User: What chemical problem does this site on a Pseudomonadota alkylhydroperoxidase pose for a minibinder?

Target: MTDMHAPVTHEQNDPELIGHLGQVHPMMETRGLAPSLSALIELRASQINQCAYCVNMHVTEARKAGVPQEKLDKVIVWRHTNTFDDAERAVLAWTEALTKLDHHTDYASLRGTLRQHFSEHEITIITTDIAMINMWNRIQVSKH

Starting binder: GSRKKAAMLARTLRKFLMYQQAEGLAPVIDRLERFVEENAGDLEKIRKFIEESIKEKKKTANKVEKVQLKMLLKRLGIILDS

Modelled complex:
């Protein structure tokens, strides 16, 4: 009898499907998004989505990418500190907007701020990283 | 260059272990990550070590792990060939 409340091991049930979803990661690496910026995106989205496994993972990755401990400690309150530069703040705002999907969000204004710091291609890469992490947050949270 | 690609490989290995939750592969992935970091200046040495380590692990890998190793090798190839 299957325990109806047991965790679901998606990667054991269909390793090809889960593996295929992950093939995006090396492509993202070749597109040149700064690892420190990617780590901030991924950590913040994971905090909002309350994925404990993901938060631990992305703190580890951020440290390896050279993100100072002060930034890691303060990313959850990034609006209320001067630790992050304007480009990082634009990305963090974009990360929150695309994670929460509040119906009143002014996406055009947020894109305008991003354009002050990033090319059109870079904005696509940043946006894709945000979407990808939200996907993984959901897969991970659904296991338990 | 070589050091940049090595950093990309190391991140890809870590992300593979964590996102694919390939815990049965953790020892080989940890070993690969260490080797890549220690040999960042020599991509051909890295490529050879990756290929040999994955080939060796496949000998004892279960069905799920064999699929995961195939996917891992493909991901690392994207970076090595980039």
């Amino acid at each position: 009898m299957t325990d109806m409340h047991a965790p679901v091991t998606h990667e054991q049930n269909d390793p090809e499907l889960i593996g295929h979803l992950g093939q995006v990661h090396p492509m993202m690496e070749t597109r040149g998004l700064a690892p420190s910026l990617s780590a901030l995106i991924e950590l913040r989205a994971s905090q909002i989505n309350q994925c404990a496994y993901c938060v631990n993972m992305h703190v580890t990755e951020a440290r390896k990418a050279g993100v100072p401990q002060e930034k890691l400690d303060k990313v959850i309150v990034w609006r209320h500190t001067n630790t992050f530069d304007d480009a990082e703040r634009a990305v963090l705002a974009w990360t929150e907007a695309l994670t929460k999907l509040d119906h009143h969000t002014d996406y055009a204004s947020l894109r305008g701020t991003l354009r002050q710091h990033f090319s059109e291609h870079e904005i696509t890469i940043i946006t894709t990283d945000i979407a990808m992490i939200n996907m993984w947050n959901r897969i991970q949270v659904s296991k338990h | 260059g070589s050091r940049k690609k090595a950093a990309m490989l190391a991140r890809t290995l870590r992300k593979f272990l964590m996102y694919q939750q390939a815990e049965g592969l953790a020892p080989v992935i940890d070993r690969l990550e260490r080797f890549v970091e220690e040999n960042a200046g020599d991509l051909e040495k890295i490529r050879k070590f990756i290929e040999e380590s994955i080939k060796e692990k496949k000998k004892t890998a279960n069905k799920v792990e064999k699929v995961q190793l195939k996917m891992l090798l493909k991901r690392l190839g994207i970076i090595l060939d980039s």

Advisor: Its helices mix charged side chains, which need polar partners when buried, with prolines, glycines and aromatics that offer packing surface. The binder has to accommodate both, mainly with its first and fourth helices. All structures and outcomes here come from a structural model and are plausible but untested predictions.

User: What does the swap V67T do?

Advisor: It scores level with the starting binder, which remains the working design. Threonine is shaped much like valine and rests on the same target residues, Pro15 and Glu16.

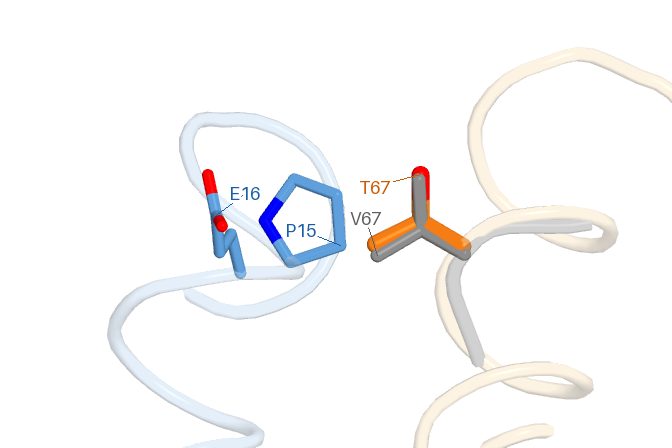
V67T beside target Pro15 and Glu16, with the old side chain gray, the new one orange and target residues blue. Throughout, dashed lines are the polar contacts of just the one model drawn; the text counts only contacts that most of the models share.

User: And I78Q?

Advisor: That scores below the working design. Binder Ile78, on helix 4, lies against target Pro26, whereas glutamine finds no lasting partner. The proline ring probably suits a nonpolar neighbor.

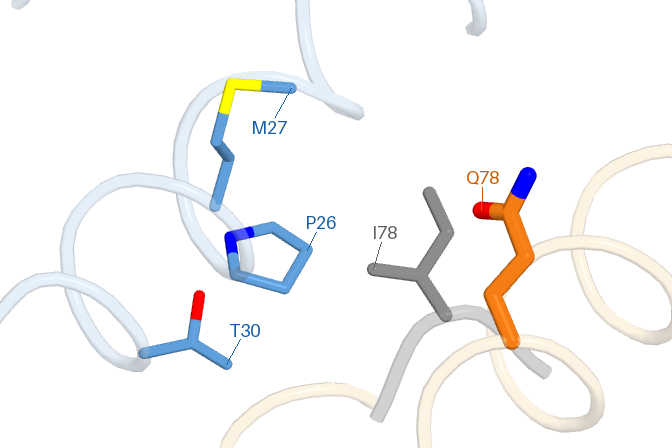
I78Q with target Pro26, Met27 and Thr30.

User: What about R11M+K15L, on helix 1?

Advisor: The pair scores below the working design. Binder Arg11 and Lys15 both form salt bridges with target Glu29, and Lys15 also pairs with Glu42. Their replacements settle around target Pro26 and Glu29 without a charge to offer. Binder Arg14 picks up Glu29, but Met18 loses its backbone hydrogen bond to target Tyr53. Neither swap can be blamed separately.

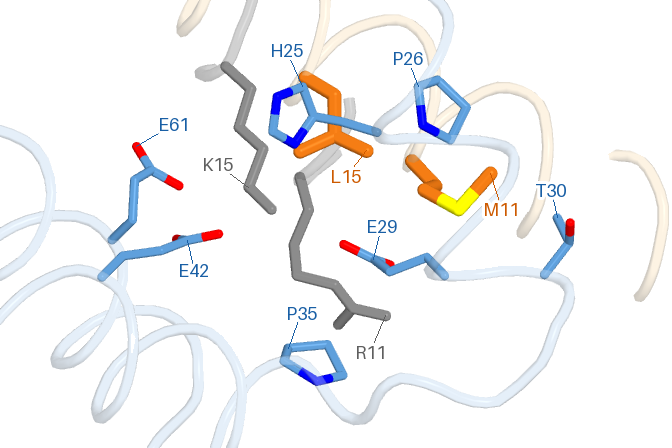
R11M+K15L with target His25, Pro26, Glu29 and Glu42.

User: How does R75K fare?

Advisor: It scores far below the working design. Binder Arg75 hydrogen-bonds to target Gln23 and the Gly19 backbone while lying across Gly22 and Pro26. With lysine, the model cannot place the binder reliably, so there are no new contacts to interpret.

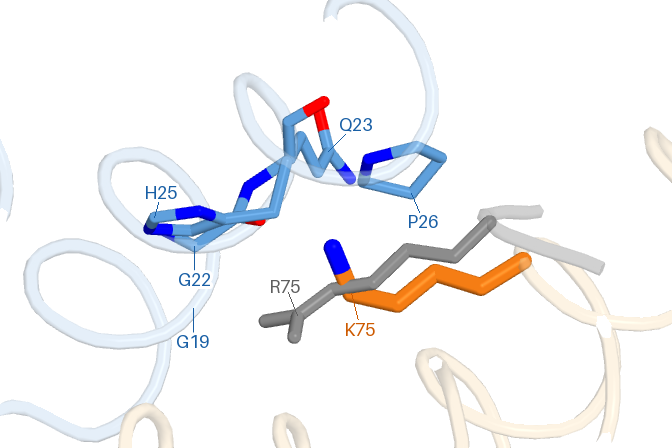
R75K with target Gly19, Gly22, Gln23 and Pro26.

User: What happens with R11P+V67I?

Advisor: Together they score below the working design. Binder Ile67 keeps valine's partners. Pro11 still touches target Glu29 but gives up the salt bridge and the Pro35 contact, and binder Glu37 parts from target Lys64. Proline also tends to disrupt helices, making it the likelier, though unproven, cause.

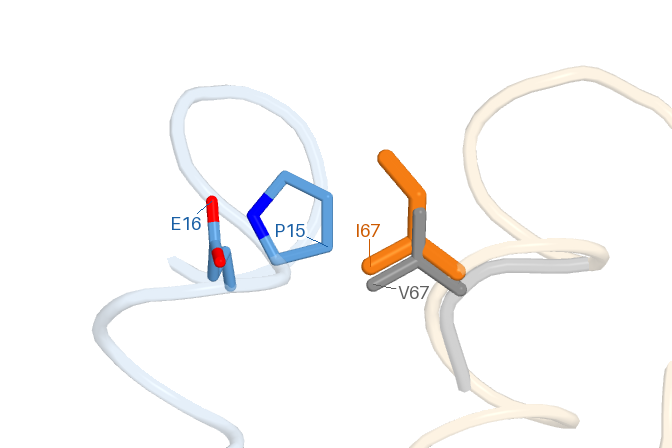
V67I with target Pro15 and Glu16.

User: And Q20M+E33D?

Advisor: This round scores about even, so the working design stands. Binder Met20 stays against target Ile18 but lacks glutamine's hydrogen bond to the Gly19 backbone. On helix 2, neither the shorter Asp33 nor Glu37 holds target Lys64 any longer. A new salt bridge from binder Arg14 to target Glu61 may compensate.

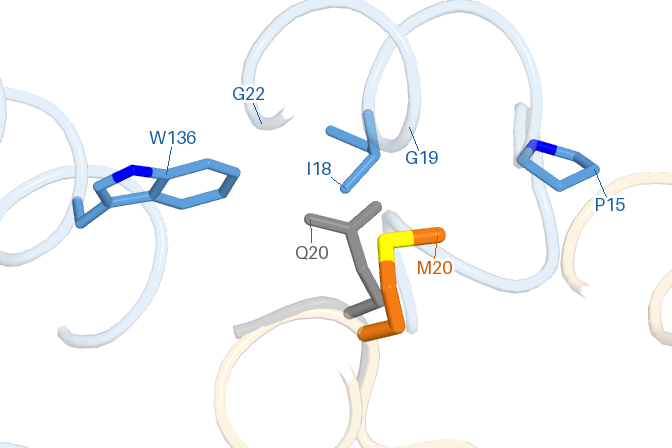
Q20M with target Ile18, Gly19 and Trp136.

User: What does R11W do?

Advisor: It scores far below the working design. Tryptophan keeps arginine's contacts with target Glu29 and Pro35 and reaches Glu61 and Ala65 too, but the salt bridge to Glu29 becomes a neutral hydrogen bond. Extra bulk seems a poor substitute for arginine beside these acids.

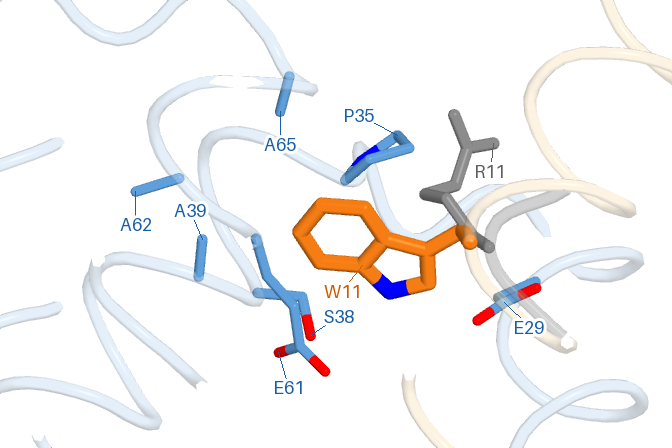
R11W with target Glu29, Pro35, Glu61 and Ala65.

User: How about M8H+R11N?

Advisor: That combination scores far below the working design. It removes binder Met8's packing on target Glu29 and Thr30 along with Arg11's salt bridge. No dependable binding arrangement emerges, and the two effects cannot be separated.

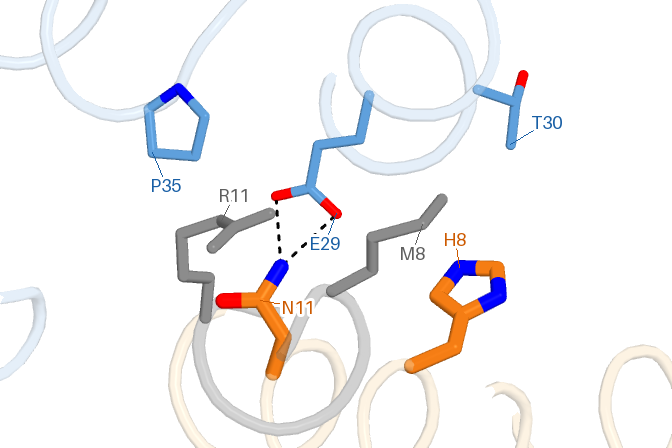
M8H+R11N with target Glu29, Thr30 and Pro35.

User: What comes of Q68W?

Advisor: The swap scores below the working design. Binder Gln68, on helix 4, only grazes target Glu11, while tryptophan leans on Pro15. That added contact does not explain the drop.

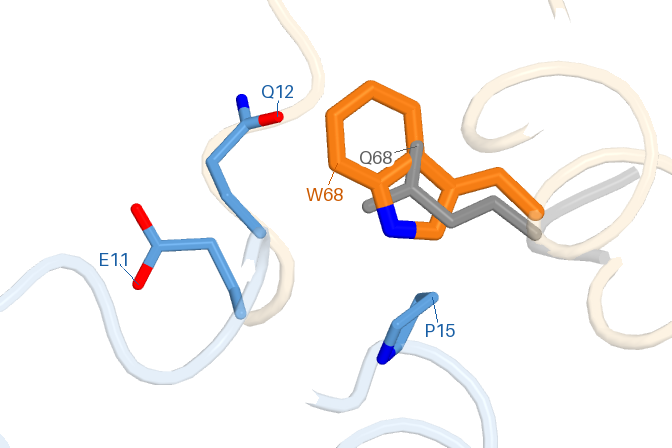
Q68W with target Glu11, Gln12 and Pro15.

User: And K15F?

Advisor: It scores far below the working design. The ring meets target His25, Pro26 and Glu29, but lysine's salt bridges to Glu29 and Glu42 disappear. Binder Arg75 also loses hold of target Gly19, Gly22 and Pro26. Like the earlier leucine, phenylalanine leaves the acids without this positive partner, which probably accounts for some of the loss.

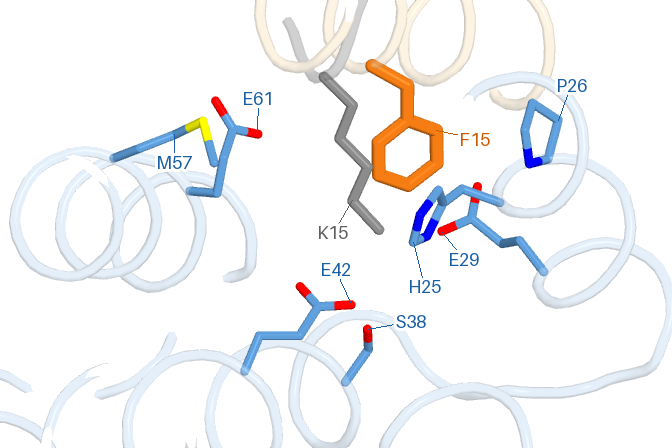
K15F with target His25, Pro26, Glu29 and Glu42.

User: Where does R11K land?

Advisor: It scores below the working design. Lysine preserves the salt bridge to target Glu29 but misses Pro35. Charge alone seems insufficient, and arginine may be special here because it supplies both charge and reach.

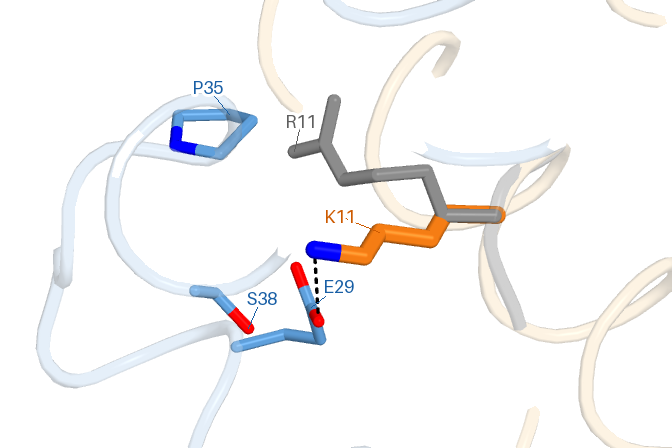
R11K with target Glu29, Pro35 and Ser38.

User: What about Q20Y+I78Q?

Advisor: These score far below the working design, with no trustworthy placement of the binder. The original residues meet target Ile18, Gly19 and Pro26. Since I78Q alone costs less, tyrosine probably adds harm, perhaps by crowding the target helix where the slimmer glutamine and methionine fit.

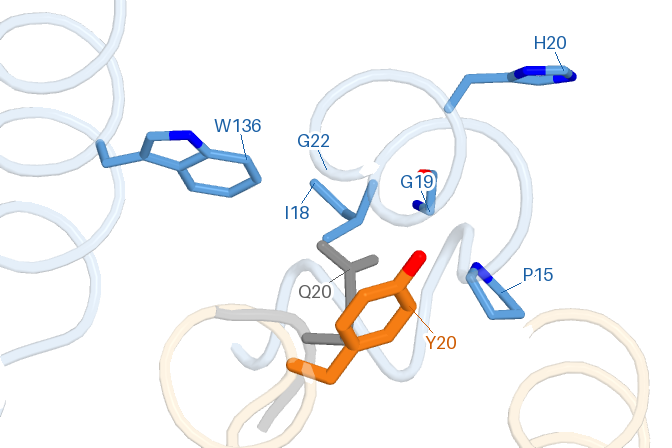
Q20Y with target Ile18, Gly19, Gly22 and Trp136.

User: What does L32I do?

Advisor: It scores above the working design and is carried forward. Neither leucine nor isoleucine at this helix 2 position makes sustained contact with the target, so contacts cannot explain the gain. Packing within the binder may change.

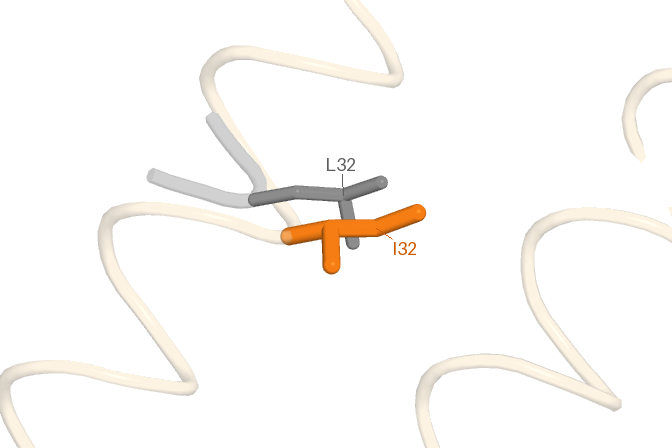
L32I, with no target residue near enough to be drawn.

User: And L17F+M71F on top of that?

Advisor: The pair scores above the working design, and both swaps stay. In the L32I design, binder Met71 lies on target Gly19, His20 and Gln23; Phe71 covers these and Glu16 too. A flat ring plausibly suits the surface that glycine leaves open. Binder Phe17 brushes target Tyr53, where leucine had no stable contact. Other contacts shift, including binder Tyr19 leaving target Met57, and neither swap earns sole credit.

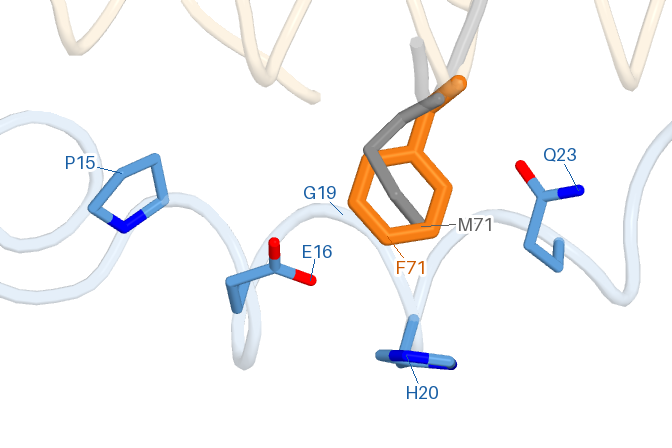
M71F with target Glu16, Gly19, His20 and Gln23.

User: How does R75A turn out?

Advisor: It scores above the working design and joins it. Alanine gives up arginine's hydrogen bonds and touches only target Pro26, while target Gln23 gains a backbone hydrogen bond with binder Phe71 and contact with binder Lys74. A small side chain may let helix 4 settle more comfortably. Lysine, by contrast, keeps much of the bulk without arginine's bonding geometry, although that round also lacks the swaps adopted since.

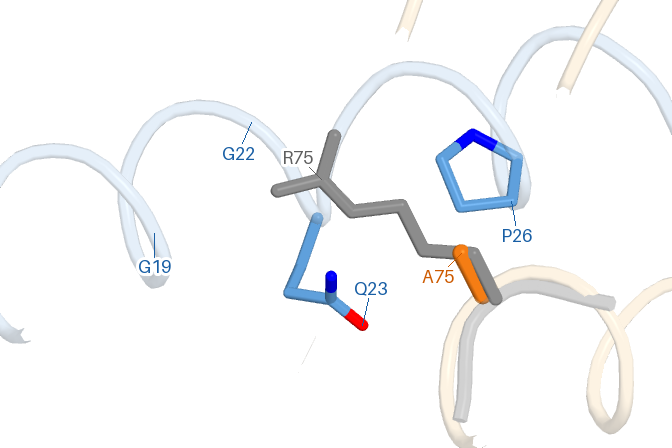
R75A with target Gly19, Gly22, Gln23 and Pro26.

User: What about K74L?

Advisor: It scores on a par with the working design and is not adopted. Binder Lys74 rests against target Gln23, which leucine hardly reaches, while binder Gln21 gains contact with target Tyr53. The lysine contact appears dispensable.

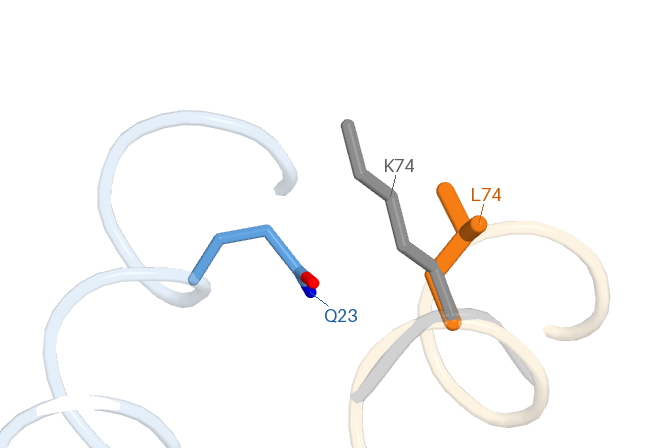
K74L with target Gln23.

User: And M18F?

Advisor: That scores much the same as the working design, so methionine stays. Binder Met18 touches target Met57 and His58 and makes a backbone hydrogen bond with Tyr53. Phenylalanine instead lies against Tyr53, Cys54 and Met57, apparently an even trade.

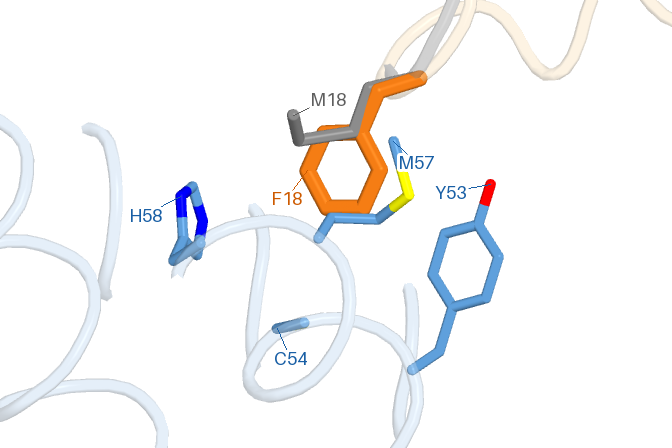
M18F with target Tyr53, Cys54, Met57 and His58.

User: Which design comes out best overall?

Advisor: The one carrying L17F+L32I+M71F+R75A. It scores far above the start, and its interface is confidently predicted.

Final binder: GSRKKAAMLARTLRKFFMYQQAEGLAPVIDRIERFVEENAGDLEKIRKFIEESIKEKKKTANKVEKVQLKFLLKALGIILDS

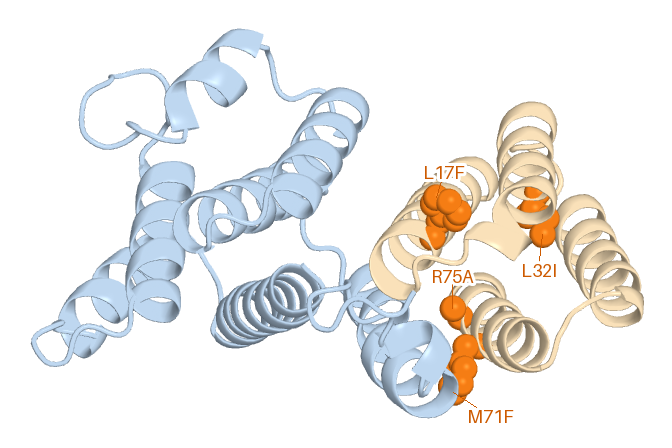
The final complex, with the target pale blue, the binder pale orange and side chains that differ from the start as orange spheres.

User: So what does this target want from a binder?

Advisor: On helix 1, the predictions favor positive charge facing the target's acids: Arg11 for Glu29, with reach to Pro35, and Lys15 for Glu42. Every round altering either scores lower. Binder position 18 accepts methionine or phenylalanine against target Met57, and position 20 seems to prefer a slim side chain beside target Ile18. Binder Tyr19 meets target His25 and Trp136, and binder Gln21 hydrogen-bonds to target Gln140 and Lys143, though neither is varied.

On helix 4, they favor a close, mostly nonpolar fit: valine or threonine at 67 on target Pro15, and Ala75 and Ile78 on target Pro26. Phe71 over target Gly19 is favored as a pair with Phe17, and Ile32 helps without a direct contact.

They argue against neutral replacements at binder positions 11 and 15, lysine at 11 or 75, tryptophan at 68, glutamine at 78 and probably tyrosine at 20. Added contact alone is a poor guide to predicted binding here.